# Substitutions in an antibody Fv against glutaredoxin

Target, glutaredoxin: MTQNDVMIYSLSTCSHCKSTKRLLNECSVAYDFVDVDLTTGDERKAILDDIKKINPNCTFPTIKINDRVIVGYKEQEIREALGIS

Starting Fv: VH: DVQLQESGPSLVKPSQTLSLTCSVTGDSHSDWFWSWIRKFPGNRLEYMGYVLVGGYKYYNPSLKSRISITRDTSKNQYYLDLNSVTTEDTATYYCANFDLDYWGQGTLVTVSA VL: DIVLTQSPATLSVTPGNSVSLSCRASQSIDKKLHWYQQKSHESPRLLIKYTSTLESGIPSRFRGRGRGTRFRLSINSVETEDFGMYFCQQSERQPRTFGGGTKLEIK

The site on glutaredoxin comprised a loop from Leu11 to Cys14, a partly helical stretch from Val36 to Lys52, and a loop from Asn57 to Phe60. It mixed hydrophobic side chains with the charges of Asp37, Arg44, Lys45 and Lys52.

Every structure and binding effect described here was computed, not measured. Numbering is sequential along each chain. Antibody residues are marked VH or VL, and unmarked residues belong to the target.

## VH S30D, W32D and F98L

The first candidate changed VH Ser30, which grazed Lys45; VH Trp32, which lay against Leu48, Ile51, Lys52 and Cys58; and VH Phe98, which rested on Asp37 and Arg44. Predicted binding was about unchanged, so the starting design remained the running best. VH Asp32 kept Leu48 and formed a salt bridge with Lys52, perhaps offsetting the lost ring, while VH Leu98 met the same partners as the phenylalanine.

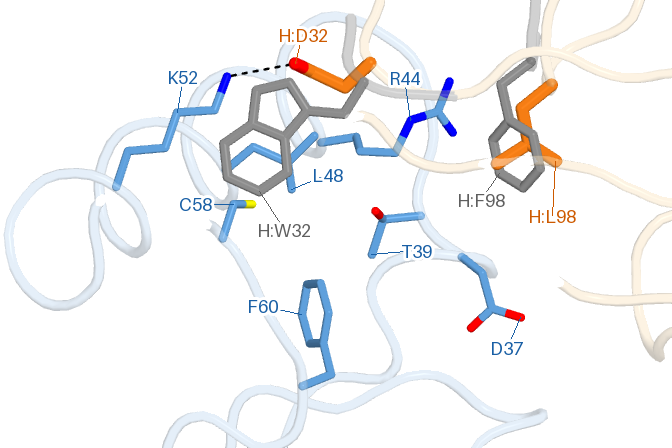
VH W32D and F98L near Asp37, Arg44, Leu48 and Lys52, with old side chains gray, new ones orange and target residues blue. These views use one predicted model apiece and draw its polar contacts as dashes; the text goes by what most predictions agree on, which may be fewer bonds.

## VH S30Y with VL K32W, Q94Y and R96S

Of the residues replaced, VL Gln94 leaned on Thr13, while VH Ser30, VL Lys32 and VL Arg96 only skimmed the target. The calculation strongly disfavored this candidate. It gave no reliable binding geometry, so contacts could not explain why.

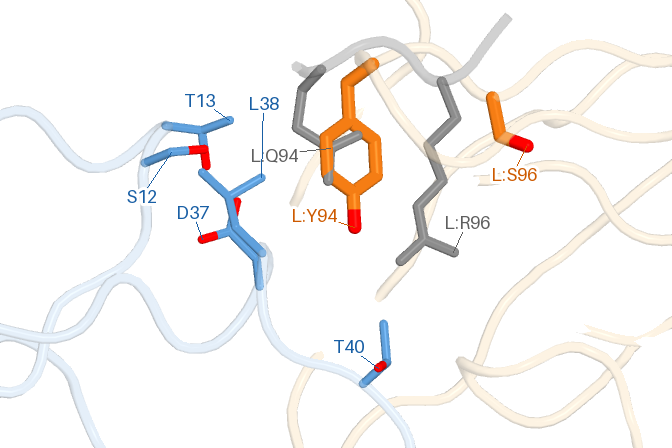
VL Q94Y and R96S beside Thr13, Asp37, Leu38 and Thr40.

## VH S30M, Y56R and Y58F

VH Tyr56 had covered Leu11 and Cys14 and hydrogen-bonded to Thr13. VH Tyr58 also met Thr13, and VH Ser30 grazed Lys45. Replacing them was predicted to weaken binding greatly. The Fv could not be placed with confidence, though losing the well-connected VH Tyr56 was a plausible cause.

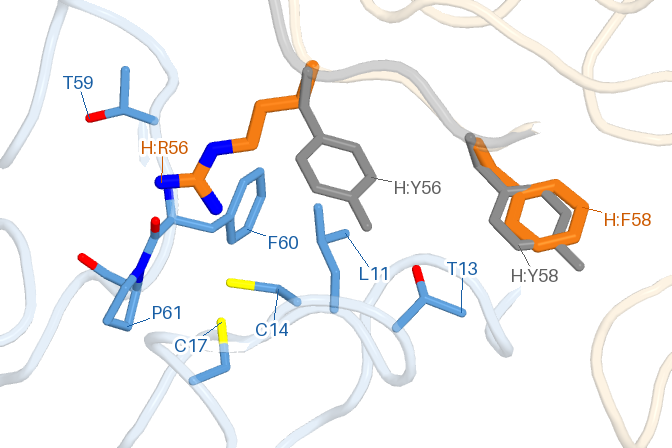
VH Y56R and Y58F, overlaid on the earlier design's pose, near Leu11, Thr13 and Cys14.

## VH G54N and F98L with VL E92R

VH Gly54 had sat loosely by Asn57, Cys58 and Thr59, VH Phe98 against Asp37 and Arg44, and VL Glu92 at the edge of Leu38. This candidate was expected to be a much stronger binder and became the running best.

VH Asn54 hydrogen-bonded to the Cys58 backbone, VH Leu98 kept both partners, and VL Arg92 stayed peripheral. The unchanged VH Tyr50 gained hydrogen bonds to Thr13 and Asp37. The added polar contacts probably contributed, since an amide can pair with exposed loop backbone where glycine offers no side chain, but no substitution was tested alone.

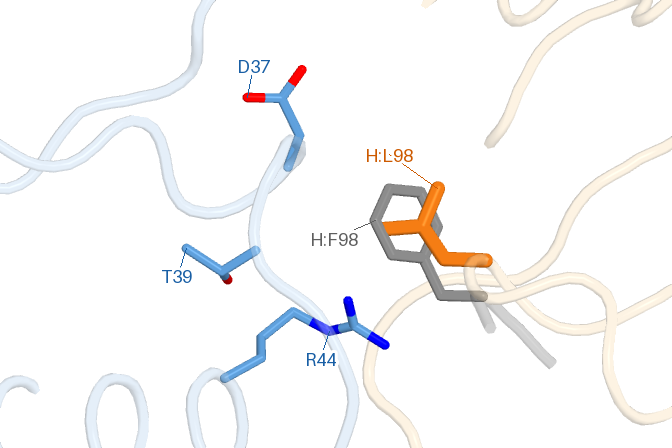
VH F98L with Asp37, Thr39 and Arg44.

## VH W32E, L52F and Y58F with VL R93Q

Beforehand, VH Trp32 contacted Leu48, Lys52 and Cys58, VH Leu52 reached only Phe60, VH Tyr58 met Thr13, and VL Arg93 brushed Leu38. The substitutions were predicted to strengthen binding, and all were carried forward.

VH Glu32 paired with Lys52 while still touching Leu48, and VH Phe52 spanned Leu48, Cys58 and Phe60. VH Phe58 and VL Gln93 kept their predecessors' contacts. The gain may have reflected a division of labor, with the acid serving the lysine and the new ring covering hydrophobic surface vacated by tryptophan.

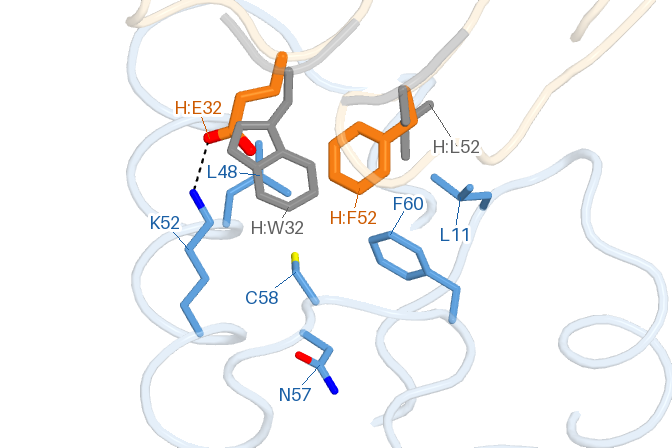
VH W32E and L52F among Leu48, Lys52, Cys58 and Phe60.

## VH N54T and D99Q with VL R96L

VH Asp99 had formed a salt bridge with Arg44 and hydrogen bonds to Thr40 and the Gly41 backbone. VH Asn54 and VL Arg96 bonded to the backbones of Cys58 and Asp37, respectively. The changes were predicted to destabilize the complex severely. VH Gln99 remained in contact, but all those polar links disappeared, which likely explained the loss.

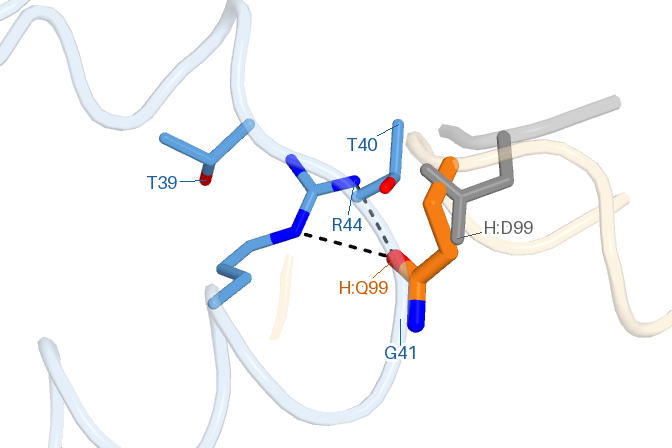
VH D99Q next to Thr40, Gly41 and Arg44.

## VH Y50W, Y56M and F58R with VL Y50W

This candidate exchanged aromatic residues: VH Tyr50, bonded to Thr13 and Asp37; VH Tyr56, bonded to Thr13 and Cys14; VH Phe58 on Thr13; and VL Tyr50 on Thr40. Far weaker binding was predicted. VH Trp50 shifted to Leu11 and VH Met56 to Phe60, while VL Trp50 stayed on Thr40. A new bond from VH Arg58 to Thr13 apparently could not replace the tyrosines' network.

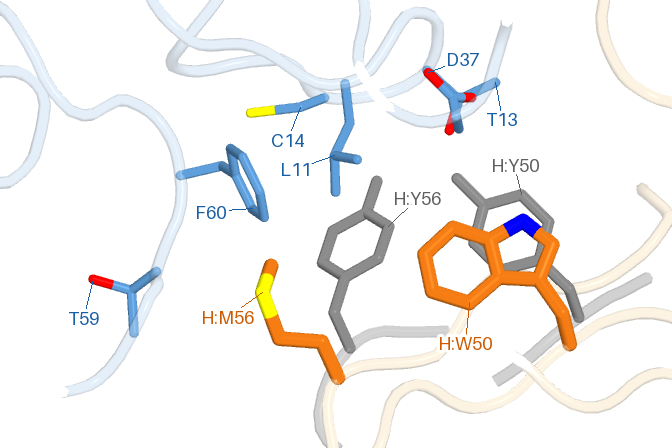
VH Y56M and Y50W around Leu11, Thr13, Asp37 and Phe60.

## VH S30G with VL Y50F

In the running best, VH Ser30 rested against Lys45 and VL Tyr50 against Thr40. The calculation favored trimming both, and this candidate became the running best. VL Phe50 held Thr40 without the hydroxyl, and VH Gly30 only grazed Lys45. VH Asn54 gained a bond to the Asn57 backbone, but VL Arg96 lost its bond to Asp37 and VH Glu32 left Leu48, so the contacts gave no clear explanation.

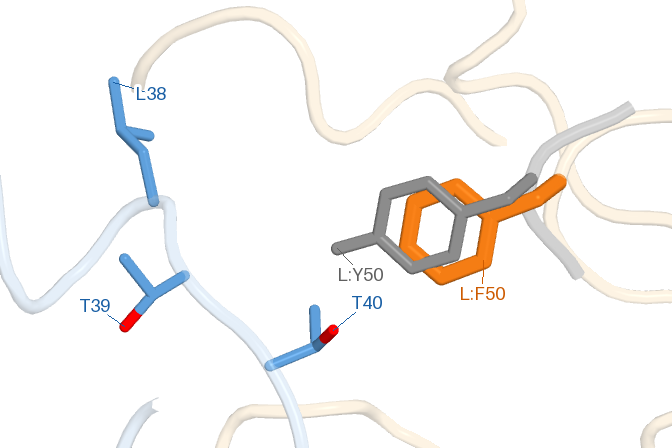
VL Y50F beside Leu38, Thr39 and Thr40.

## VH G30L and E32Q with VL S91T

VH Glu32 had paired with Lys52, whereas VH Gly30 and VL Ser91 scarcely reached Lys45 and Leu38. These substitutions were expected to hurt binding. VH Gln32 touched Leu48 and hydrogen-bonded to Lys52, and the other new residues stayed marginal. Trading a salt bridge for a neutral hydrogen bond was a likely cost.

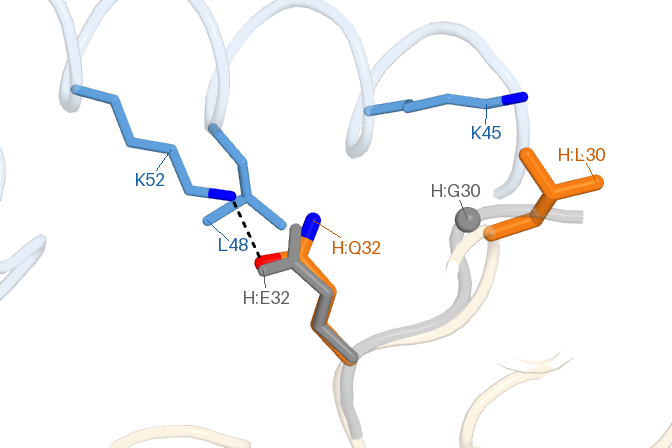
VH E32Q and G30L with Lys45, Leu48 and Lys52.

## VH Y56V and D99N with VL F50W

VH Tyr56 had gripped the Leu11 to Cys14 loop, VH Asp99 engaged Thr40, Gly41 and Arg44, and VL Phe50 lay on Thr40. The candidate was expected to be a much weaker binder. VH Val56 hardly reached Leu11, VH Asn99 made only a hydrogen bond to Arg44, and VL Trp50 kept Thr40. Both the ring's reach and the acid's charge probably mattered.

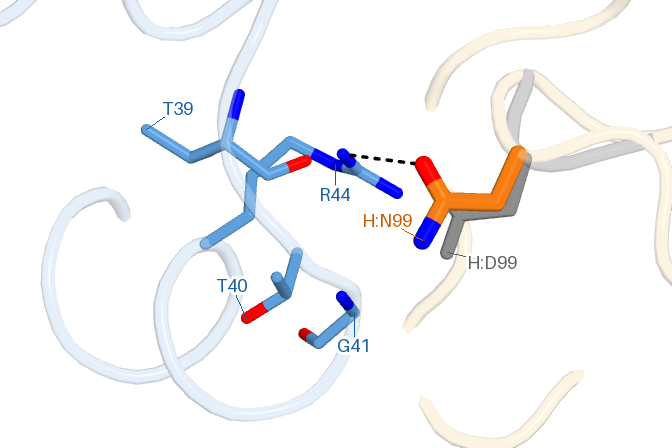
VH D99N near Thr40, Gly41 and Arg44.

## VH F33W and Y50I

VH Phe33 had nestled against Leu11, Val36 and Arg44, while VH Tyr50 bridged Thr13 and Asp37. This pair of substitutions was heavily disfavored by the calculation. VH Trp33 met Leu11 and Asp37, VH Ile50 made no lasting contact, and VH Tyr56 lost its backbone bonds. The disruption thus seemed to spread to neighboring residues.

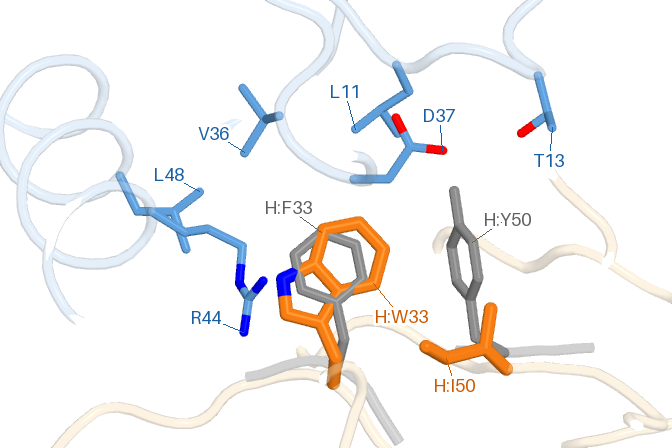
VH F33W and Y50I among Leu11, Thr13, Val36 and Asp37.

## VH F52Y and L98E with VL S91D

VH Phe52 had covered Leu48, Cys58 and Phe60, VH Leu98 lay on Asp37 and Arg44, and VL Ser91 brushed Leu38. Making them more polar was predicted to weaken binding sharply. No dependable pose emerged, so repulsion from Asp37 or a hydroxyl buried in the hydrophobic patch remained conjecture.

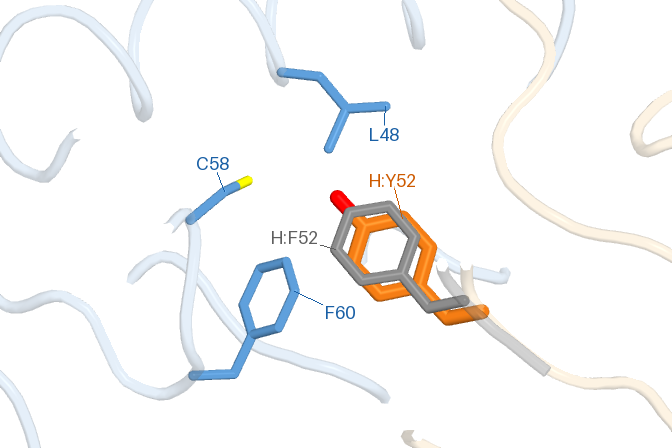
VH F52Y with Leu48, Cys58 and Phe60.

## VH H29Y, E32I and Y56T

The backbone of VH His29 had bonded to Lys45, VH Glu32 paired with Lys52, and VH Tyr56 bonded to Thr13 and Cys14. A large destabilization was predicted. VH Tyr29 had no stable contact, VH Ile32 touched only Leu48, and VH Thr56 just skimmed Leu11. Losing polar anchors across the site was the probable reason.

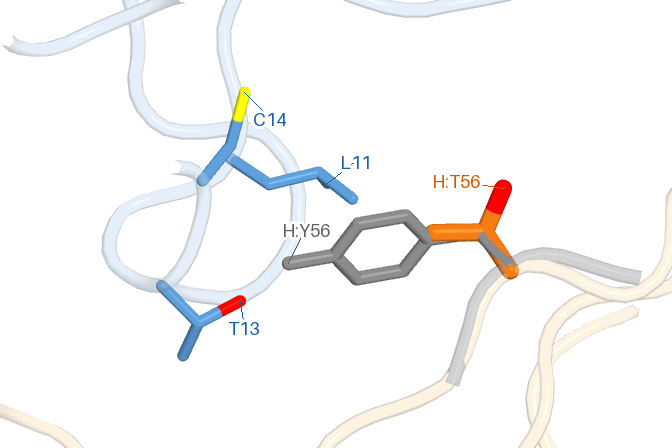
VH Y56T beside Leu11, Thr13 and Cys14.

## VH G30L, Y50H and L98A

VH Tyr50 and VH Leu98 had shared Asp37, also reaching Thr13 and Arg44 respectively, while VH Gly30 grazed Lys45. The substitutions were expected to hurt considerably. VH His50 lost steady contact, VH Ala98 scarcely met Arg44, and VH Leu30 added nothing. The smaller side chains probably left the center underfilled, and the Lys52 salt bridge also disappeared.

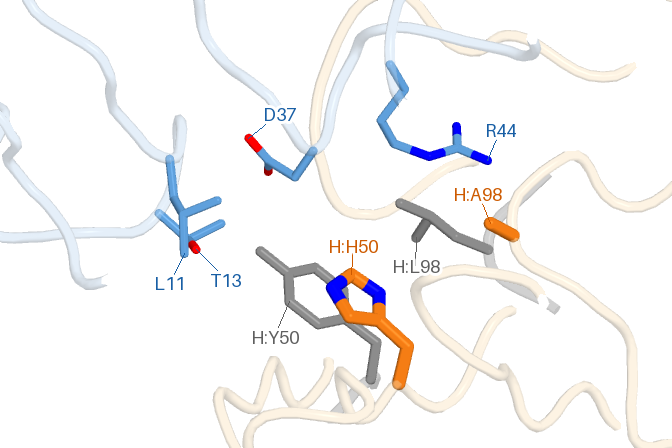
VH Y50H and L98A near Thr13, Asp37 and Arg44.

## VH Y50R and L98R with VL F50R

Arginine replaced VH Tyr50 at Thr13 and Asp37, VH Leu98 at Asp37 and Arg44, and VL Phe50 at Thr40. The calculation strongly disfavored the result. The pose was uncertain, but crowding long cationic side chains near Arg44 may have outweighed any attraction to Asp37.

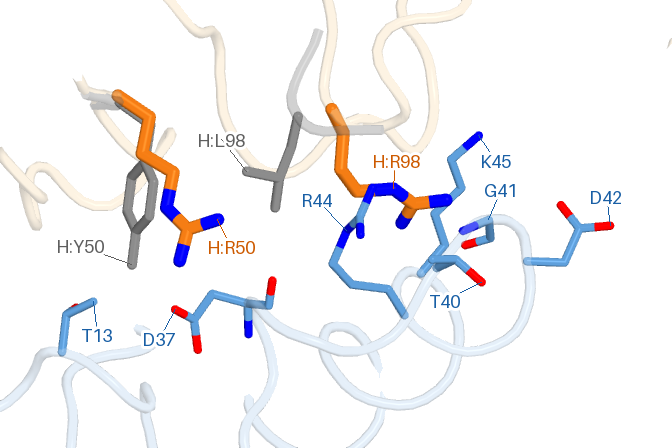
VH Y50R and L98R, overlaid on the earlier design's pose, near Thr13, Asp37 and Arg44.

## VH Y56D and L98W

VH Tyr56 had held Leu11, Thr13 and Cys14, and VH Leu98 touched Asp37 and Arg44. This candidate was expected to bind far more weakly. VH Trp98 added contact with Thr40 and a bond to the Thr39 backbone, but VH Asp56 only brushed the target and VH Tyr50 lost its hydrogen bonds. The local gain apparently could not repay releasing Thr13.

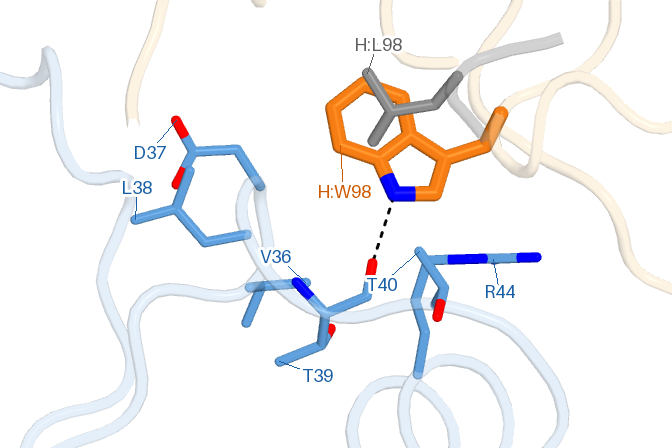
VH L98W with Asp37, Thr39, Thr40 and Arg44.

## VH G30I and L98R with VL F50L and R92K

VH Leu98 had rested on Asp37 and Arg44 and VL Phe50 on Thr40, while VH Gly30 and VL Arg92 were peripheral. Their replacement was predicted to destabilize the complex greatly. No trustworthy geometry resulted, although VH Arg98 might again have been repelled by Arg44.

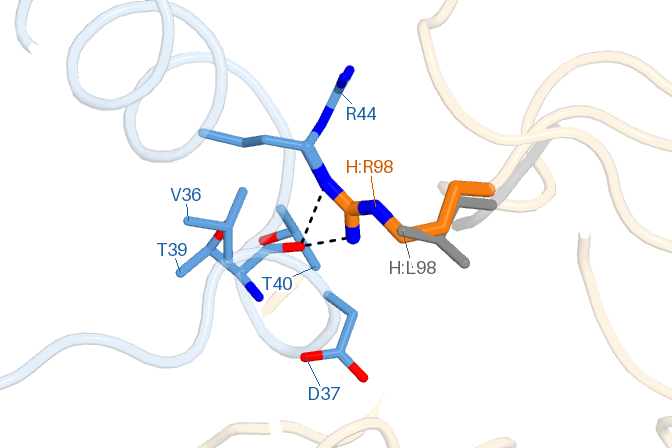
VH L98R beside Asp37, Thr40 and Arg44.

## VH G30W, D31Y, Y56L and D99E

VH Gly30 and VH Asp31 had hovered near Lys45, VH Tyr56 bonded to Thr13 and Cys14, and VH Asp99 engaged Thr40, Gly41 and Arg44. Predicted binding fell steeply. VH Glu99 preserved the aspartate's contacts, and both new rings reached Leu48. However, VH Leu56 met only Phe60, and VH Glu32 switched from Lys52 to Arg44. Extra packing seemingly did not compensate for the lost anchors.

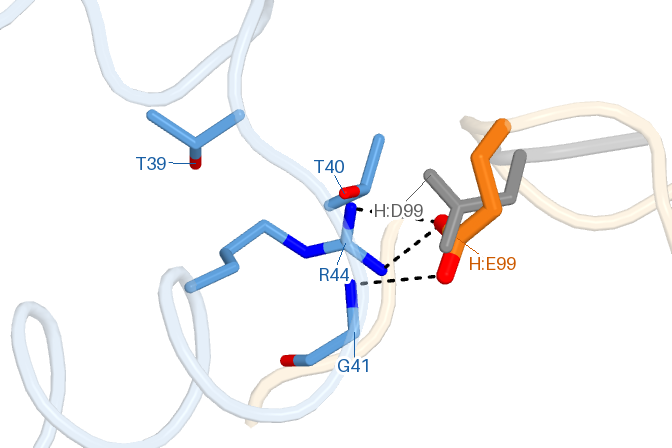
VH D99E next to Thr40, Gly41 and Arg44.

## The resulting design

The overall best was the candidate that added VH S30G and VL Y50F. It also carried VH W32E, L52F, G54N, Y58F and F98L and VL E92R and R93Q, and was expected to be a much stronger binder than the start, with a confidently modelled interface.

Final Fv: VH: DVQLQESGPSLVKPSQTLSLTCSVTGDSHGDEFWSWIRKFPGNRLEYMGYVFVNGYKFYNPSLKSRISITRDTSKNQYYLDLNSVTTEDTATYYCANLDLDYWGQGTLVTVSA VL: DIVLTQSPATLSVTPGNSVSLSCRASQSIDKKLHWYQQKSHESPRLLIKFTSTLESGIPSRFRGRGRGTRFRLSINSVETEDFGMYFCQQSRQQPRTFGGGTKLEIK

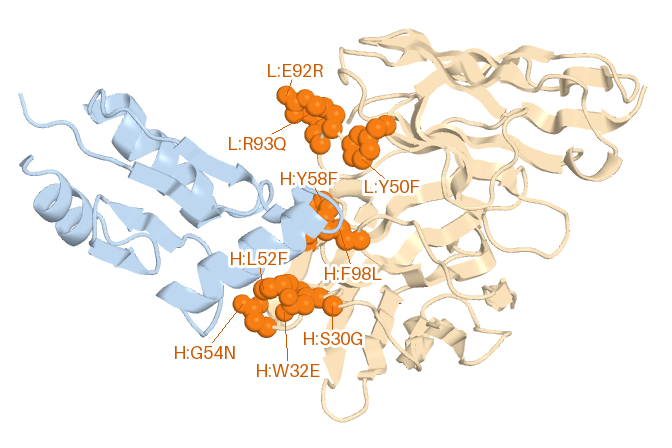
The whole final complex, with the target pale blue, the binder pale orange and side chains that differ from the start as orange spheres.

## What this target wants from a binder

The predictions favored tyrosines at VH 50 and VH 56, whose rings and hydrogen bonds together engaged Leu11, Thr13, Cys14 and Asp37. They also favored acids at VH 32 and VH 99, facing Lys52 and Arg44. Around those anchors, the preferred design placed phenylalanine at VH 33, VH 52, VH 58 and VL 50 for packing, asparagine at VH 54 for the Asn57 and Cys58 backbone, and leucine at VH 98 against Asp37 and Arg44.

The calculation disfavored every candidate that replaced either tyrosine, neutralized either acid, or put a charge, alanine or tryptophan at VH 98. Added bulk at VH 30 never rescued such losses. Because substitutions always came in groups, these preferences are inferences from recurring patterns.